# Designing a minibinder against a DUF4219 domain-containing protein

The target is the DUF4219 domain-containing protein of Araneus ventricosus.

Target sequence: MEFRAHVDKLLGASNWSKWKRQVELLLRHHDVRELISGDRVCPVLAEDATPEVTVLYEKSRKSFMKDDSLAQLALVGSMDDANVELTATCDSATSIWEKLLSVYEQSLTSRLAHGAVFPE

Starting binder sequence: MSEILKALEEAKKEVEGLSPEELRKNGKKLFKHFFLKLLKAPEEESVDLEIKTEGDLVTVSVNGDEITMPKEVFIFGIKQYRQYLKKKAQ

The predicted pose of the binder on its target:
Amino acid sequence: MEFRAHVDKLLGASNWSKWKRQVELLLRHHDVRELISGDRVCPVLAEDATPEVTVLYEKSRKSFMKDDSLAQLALVGSMDDANVELTATCDSATSIWEKLLSVYEQSLTSRLAHGAVFPE
Amino acid sequence: MSEILKALEEAKKEVEGLSPEELRKNGKKLFKHFFLKLLKAPEEESVDLEIKTEGDLVTVSVNGDEITMPKEVFIFGIKQYRQYLKKKAQ
């Protein structure tokens, strides 16, 4: 079954909750919600990795980069110009999401267990 | 005529009949036409966004305008789009 999302552009606090729900449905449909929750992070290659581990790393990194690109398009493509500017220096879907949470929710609801902006 | 539709038609003409390997080599041109038109779509109040992946292909639909590209082209295109947005914000 094909899923299609109609997303009103994020304007700010006034429609943040509705926008968030719409975008989360889109991300869940594409199985990339874990990127914004922090449960999935960019793979890292150890400097002394074997050729076998390097091949596995390259496959995983390519998959991550495609999913991250999908998530970034979904987020940024559904924002107004002010929010695009607010997030313009973010380099990943996770960082875009964390920035929006910090502005619109002012909470640490994104757990600090995994790549959070706050030190542990 | 919608500039997005015109750009999609031009991009389809450039890649019609190309093998997947040729698409990878020429994807920069395809991306340039498609994502330049996507940059103009932000003037709309809402967006109907759909993204599909099938094997090595990604299909992006924005307000009914659809284009299919290899994963590598999609990754490169989003990176270029984000770089453009970053420069415009400065």

Every effect below comes from comparing predictions, so structures and outcomes alike are computed rather than measured.

## The binder's first strand and fourth helix

The first variant combines S46D, E50K and Y81F, which together are predicted to make the binder inferior to the starting design. In the binder's first strand, Ser46 lightly brushes target residues His6 to Lys9, while Glu50 forms a salt bridge with target Arg4 and lies near target Glu2. Tyr81, in the binder's fourth helix, just reaches target Val76.

A lysine at position 50 could relieve repulsion from Glu2, but it would also face the like charge of Arg4. The variant cannot be placed reliably on the target, so this trade is only one possible explanation. The starting design remains the parent sequence, the best design so far and the basis for the next variant.

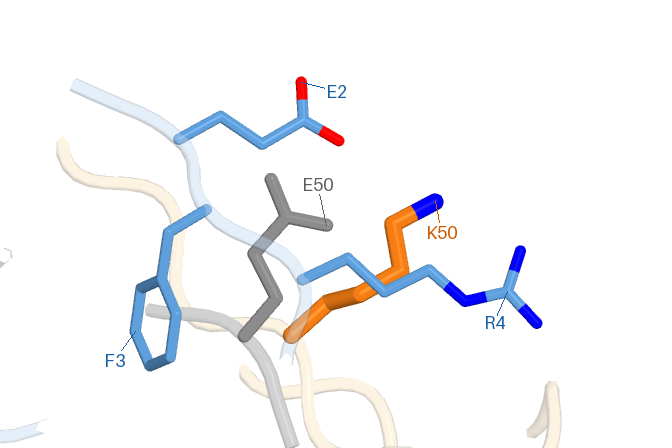
The E50K edit near target Glu2, Phe3 and Arg4, with the old side chain in gray, the new one in orange and the target's residues in blue. Each close-up shows one of several predicted models, with close polar atoms joined by dashes; only those that persist from model to model count as bonds in the text.

With S46V, F74S and K86L, predicted binding suffers. Binder Ser46 and Lys86 make only glancing contacts in the parent sequence, whereas Phe74, in the fourth helix, rests against target Ser69, Leu70 and Leu73. Serine is too small and polar to cover those leucines as an aromatic ring does. That makes F74S the likeliest cause, although the edits are not separated and the variant has no dependable bound structure.

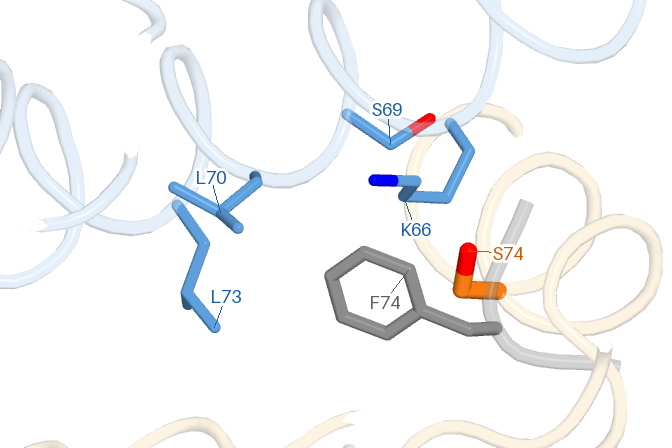
The F74S edit, overlaid on the parent sequence's pose, with target Lys66, Ser69, Leu70 and Leu73.

The single edit V47F is computed to be strongly unfavorable for binding. Binder Val47 pairs its backbone with that of target Val7, as neighboring strands do in a sheet, and also contacts Val7 and Ser78. The position of the phenylalanine variant on the target is uncertain. The larger ring may be hard to accommodate with the rest of the binder as it stands, and the edit is set aside.

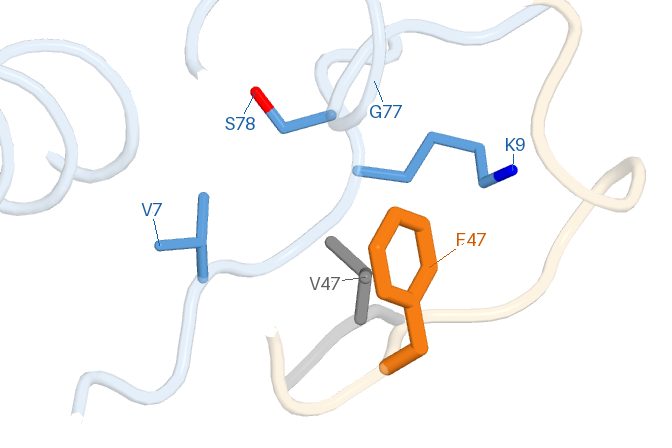
The V47F edit among target Val7, Lys9, Gly77 and Ser78.

As a result of D48T, modelled affinity is essentially neither gained nor lost. Asp48, in the binder's first strand, forms a hydrogen bond with target His6, and threonine does the same, which suggests that the negative charge is dispensable here. Nearby, binder Ser46 gains contact with target Asp8, binder Ile51 loses contact with target Leu73, and the like charges of binder Glu50 and target Glu2 are no longer close. The parent sequence keeps Asp48.

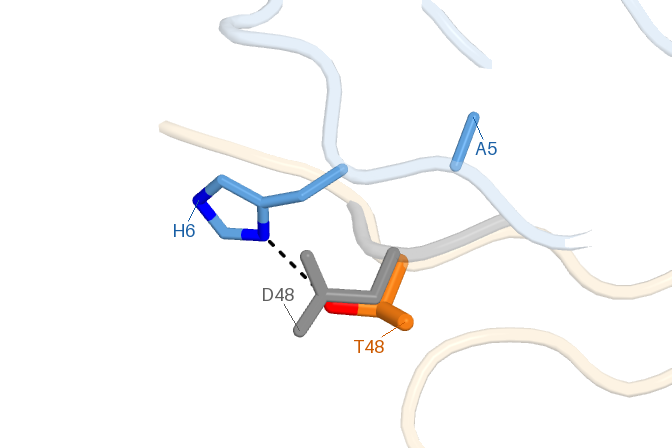
The D48T edit beside target Ala5 and His6.

The pair E44D and I78L is expected to make the binder far inferior to the parent sequence. Binder Glu44 lies in a loop and bonds to target Lys9 through its backbone, while Ile78, in the fourth helix, fits against target Ser69, Gln72 and Leu73. Both edits look conservative, but aspartate has different backbone preferences from glutamate, and leucine branches farther from the backbone than isoleucine. Either could disturb the fit. With no trustworthy model of the complex, the contacts do not explain so large a loss.

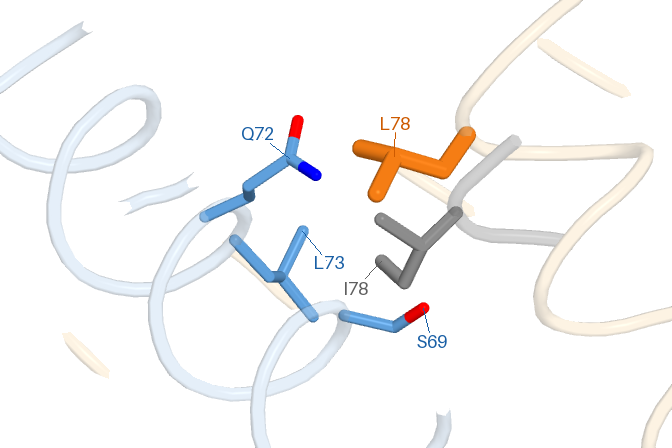
The I78L edit with target Ser69, Gln72 and Leu73.

## The strand beside target Val7 and His30

With V47I, D48E and I51T, all in the binder's first strand, predicted binding improves. Ile47 keeps the backbone pairing and contact with target Val7, and now meets Gly77 in place of Ser78. Glu48 gives up the hydrogen bond to target His6 and only grazes Ala5. Where Ile51 bonds to target His30 through its backbone, Thr51 does so through its side chain, staying against target Leu70 but leaving Leu73.

Elsewhere, binder Leu49 reaches target Leu73, binder Thr53 forms a hydrogen bond with target Lys66, and binder Asp56 forms a salt bridge with target Lys62. Binder Lys52 and Val60 lose their respective contacts with target Glu2 and Leu73. This comparison alone cannot divide the credit, and all three edits pass into the new parent sequence.

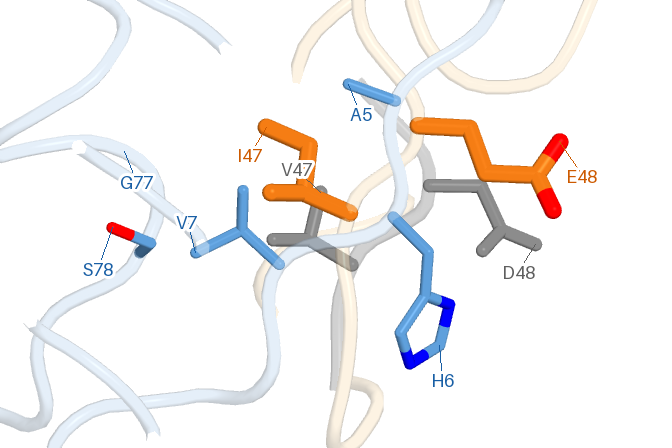
The V47I and D48E edits with target Ala5, His6, Val7, Gly77 and Ser78.

The reversion T51I is predicted to be unfavorable for binding. Isoleucine still touches target Leu70, but the bond to target His30 returns to the binder's backbone. The salt bridge from binder Asp56 to target Lys62 disappears, as do contacts from binder Tyr81 to target Leu73 and from binder Arg82 to target Ile96. Because only one residue changes, this variant shows that Thr51 contributes in its own right, plausibly because a small hydroxyl-bearing side chain suits the polar histidine. Thr51 is retained.

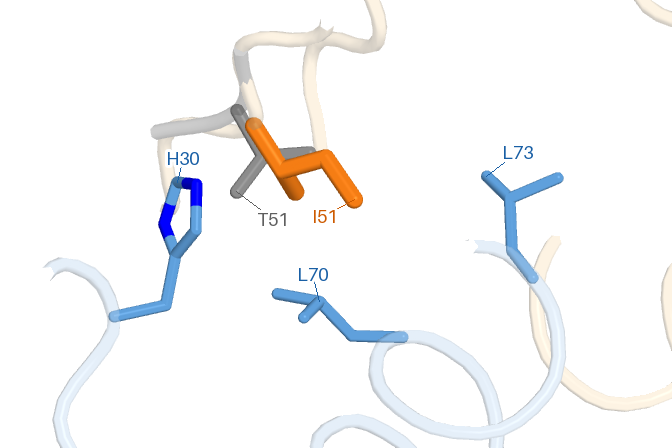
The T51I edit near target His30, Leu70 and Leu73.

## Nonpolar contacts with the target's helices

As a result of L49K and L85E, much of the computed affinity is lost. In the parent sequence, Leu49 projects from the first strand into a nonpolar patch formed by target Leu26, Leu70, Leu73 and Ala74. Leu85, in the binder's fourth helix, lies against target Val76 and Val84. Burying a charge at either site would probably strip it of water without supplying a partner. No reliable complex emerges, so the share of each edit is unknown, and both leucines stay.

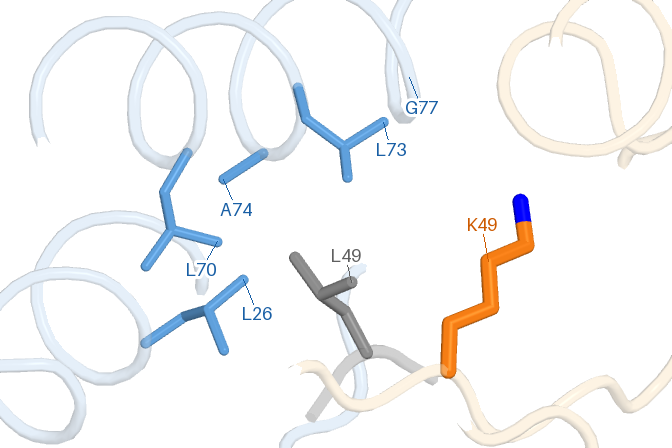
The L49K edit, overlaid on the parent sequence's pose, with target Leu26, Leu70, Leu73, Ala74 and Gly77.

In terms of modelled binding, I75W makes the binder far inferior to the parent sequence. Ile75, in the binder's fourth helix, sits against target Met65 and Lys66. Tryptophan is also hydrophobic, but its rigid double ring needs much more room. Crowding against the target helix is a reasonable inference, though the variant's placement is too uncertain to confirm it.

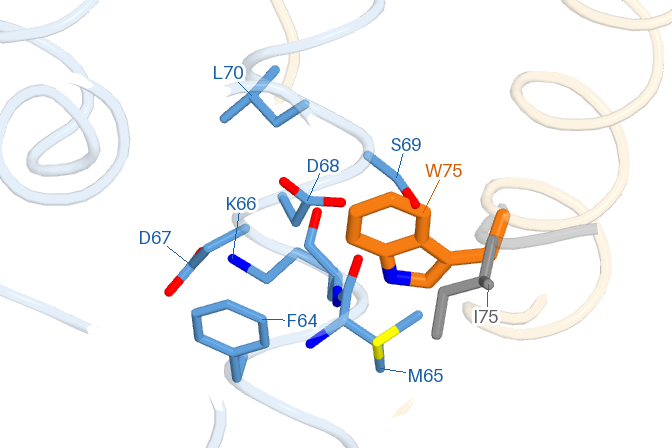
The I75W edit, overlaid on the parent sequence's pose, with target residues Phe64 through Leu70.

When I47F and S61K are made together, predicted binding improves greatly. Binder Phe47 preserves the backbone pairing with target Val7. Whereas isoleucine contacts target Val7 and Gly77, the ring spreads across Leu73, Ala74, Gly77 and Ser78, where small residues plausibly leave room for a flat side chain. Position 61, in the binder's second strand, makes no lasting target contact as either serine or lysine. Binder Glu48 and Thr51 settle against target Ala5 and His30 respectively, while some other contacts lapse, including the salt bridge from binder Asp56 to target Lys62.

The new contacts point to Phe47, yet the same residue fares very poorly in the starting design. This time Glu48, Thr51 and Lys61 accompany it, so its value appears to depend on the surrounding sequence, and an indirect contribution from Lys61 cannot be excluded. Both edits join the parent sequence.

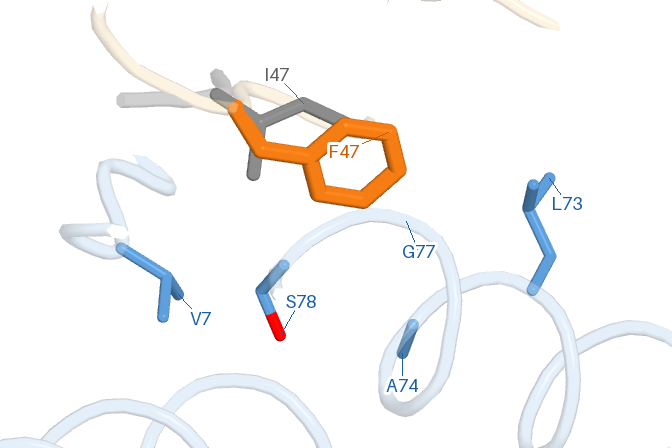
The I47F edit with target Val7, Leu73, Ala74, Gly77 and Ser78.

## Charged positions on the strand and helix

The combination of E48R and L85E is computed to be highly unfavorable for binding. Binder Glu48 lies along target Ala5 and His6, and Leu85 touches target Val84. The edits reverse one charge and put another against a nonpolar side chain, and the resulting complex is too uncertain to interpret. L85E has now appeared in two poor variants, which casts suspicion on it without isolating it.

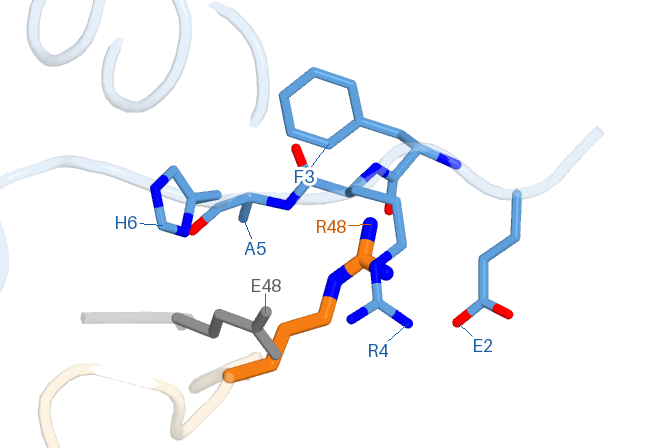
The E48R edit, overlaid on the parent sequence's pose, with target residues Glu2 through His6.

As a result of E48Y and R82D, predicted affinity falls sharply. Arg82, in the binder's fourth helix, contacts target Val76 and forms hydrogen bonds with Gln72 and the backbone of Thr87 and Cys90. Aspartate has neither the reach nor the hydrogen bond donors to do the same. Losing this network is a likely cause, but the variant has no well-defined bound arrangement, and a bulky tyrosine beside target Ala5 and His6 may also matter. Neither edit is kept.

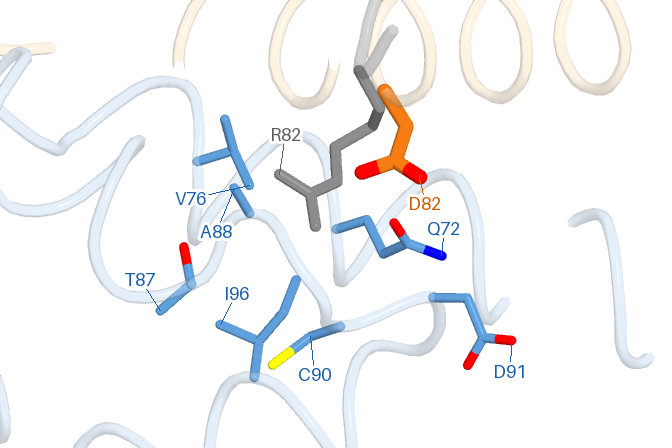
The R82D edit with nearby target residues, including Gln72, Val76, Thr87 and Cys90.

## Around target Leu73, Lys66 and Lys9

V62I is expected to make the binder superior to the parent sequence. The residue lies in the binder's second strand and only skims target Leu73, whether it is valine or isoleucine, so the contacts do not explain the gain. The extra carbon may fill space within the binder and steady the residues that face the target. Ile62 is carried forward.

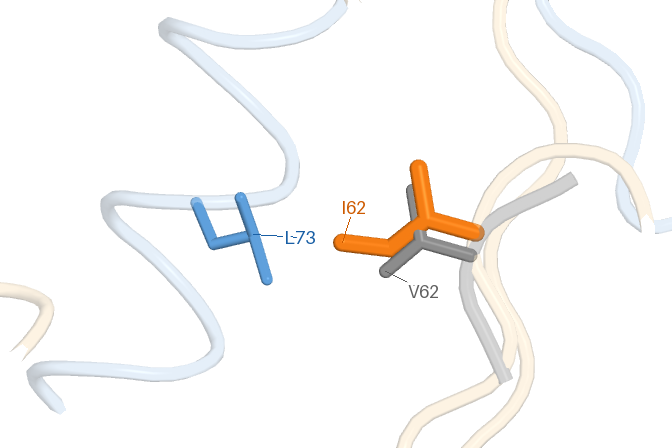
The V62I edit near target Leu73.

With S46T and I75E, modelled binding suffers badly. Binder Thr46 still touches target His6 but lacks the hydrogen bond that Ser46 makes in the current parent sequence. Binder Glu75 stays against target Met65 and Lys66 and adds a bond to the Lys66 backbone, while binder Glu45 gains a backbone bond with target Lys9.

Against these gains, binder Thr53 loses its hydrogen bond to target Lys66, and binder Glu72 and Phe74 lose close packing with target Lys62 and Ser69 respectively. A charge at position 75 may unsettle a site suited to a compact nonpolar residue, although S46T could share the responsibility. The parent sequence is unchanged.

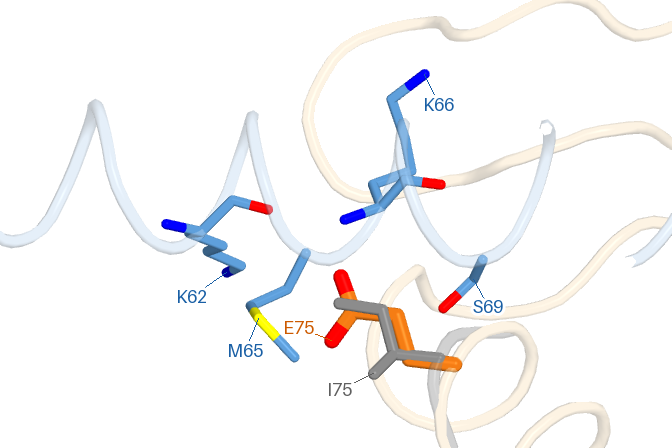
The I75E edit with target Lys62, Met65, Lys66 and Ser69.

Together, G17K, L49I and I78Y are predicted to be very unfavorable for binding. Binder position 17 is in a loop and has no consistent target contact before or after. Ile49 retains the backbone pairing with target Ala5, but of the patch that leucine covers it reaches only Leu73, leaving Leu26, Leu70 and Ala74. Binder Tyr78 keeps the contacts with target Ser69 and Leu73 and adds a hydrogen bond to Gln72.

Binder Leu38 also gains contact with target Leu73, but the first strand loosens: Ser46 loses its bond to target His6, and Phe47 and Thr51 lose their respective contacts with target Ala74 and His30. Poorer filling of the nonpolar patch is the most direct reading, though the larger Tyr78 might also shift the interface. None of these edits is kept.

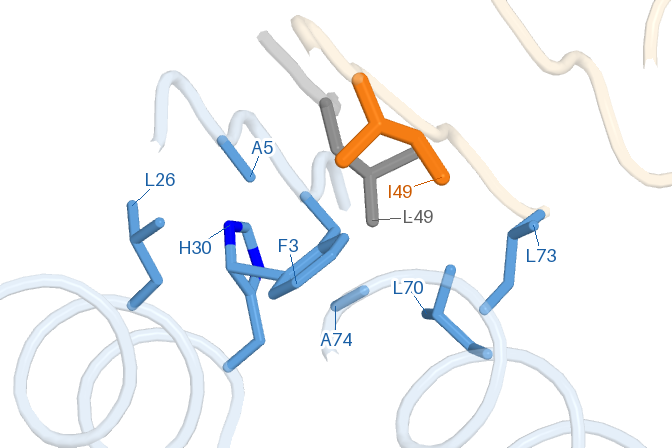
The L49I edit with surrounding target residues, including Ala5, Leu26, Leu70, Leu73 and Ala74.

As a result of E45Q, computed affinity is neither appreciably gained nor lost. This binder loop residue makes only marginal contact with target Lys9 in either form. Its negative charge appears to contribute little despite the nearby lysine, and the parent sequence keeps Glu45.

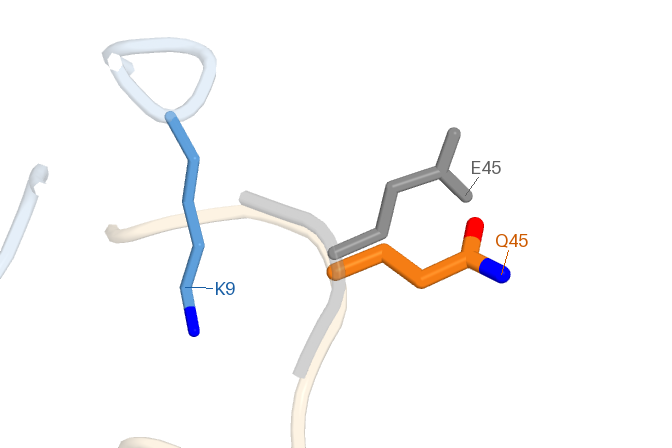
The E45Q edit beside target Lys9.

## The whole interface

The best design carries V47F, D48E, I51T, S61K and V62I relative to the start. It is predicted to bind far better than the starting design, and its interface is modelled with confidence.

Final binder sequence: MSEILKALEEAKKEVEGLSPEELRKNGKKLFKHFFLKLLKAPEEESFELETKTEGDLVTVKINGDEITMPKEVFIFGIKQYRQYLKKKAQ

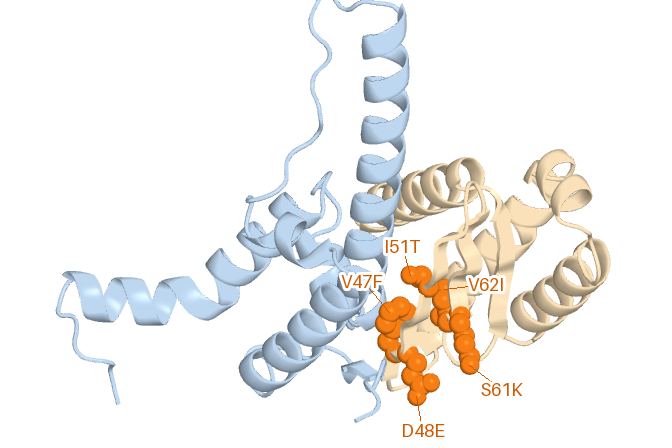
The whole final complex, with the target in pale blue, the binder in pale orange and the side chains that differ from the start as orange spheres.

The predictions favor a binder whose first strand pairs with the backbone of target Val7 and Ala5 through positions 47 and 49. They favor leucine at 49 to fill the patch around target Leu26, Leu70, Leu73 and Ala74, and threonine over isoleucine at 51 beside target His30. Phenylalanine at 47 covers target Gly77 and Ser78, but is favored only in the company of binder Glu48, Thr51 and Lys61 among the sequences tried. The small polar binder residues Ser46 and Thr53 supply hydrogen bonds to target His6 and Lys66, and isoleucine is preferred to valine at 62.

On the binder's fourth helix, the favored arrangement has an aromatic residue at 74, isoleucines at 75 and 78, and leucine at 85. Glu72 pairs with target Lys62, and the long, hydrogen-bond-donating Arg82 reaches target Gln72 and the loop bearing Thr87 and Cys90.

The predictions argue against tryptophan at binder position 75. With less certainty, because the edits come in groups, they also argue against charges at 49, 75 and 85, a small polar residue at 74, charge reversal at 48, 50 or 82, and reshaping the side chains at 49 and 78, even by an exchange as modest as that between leucine and isoleucine.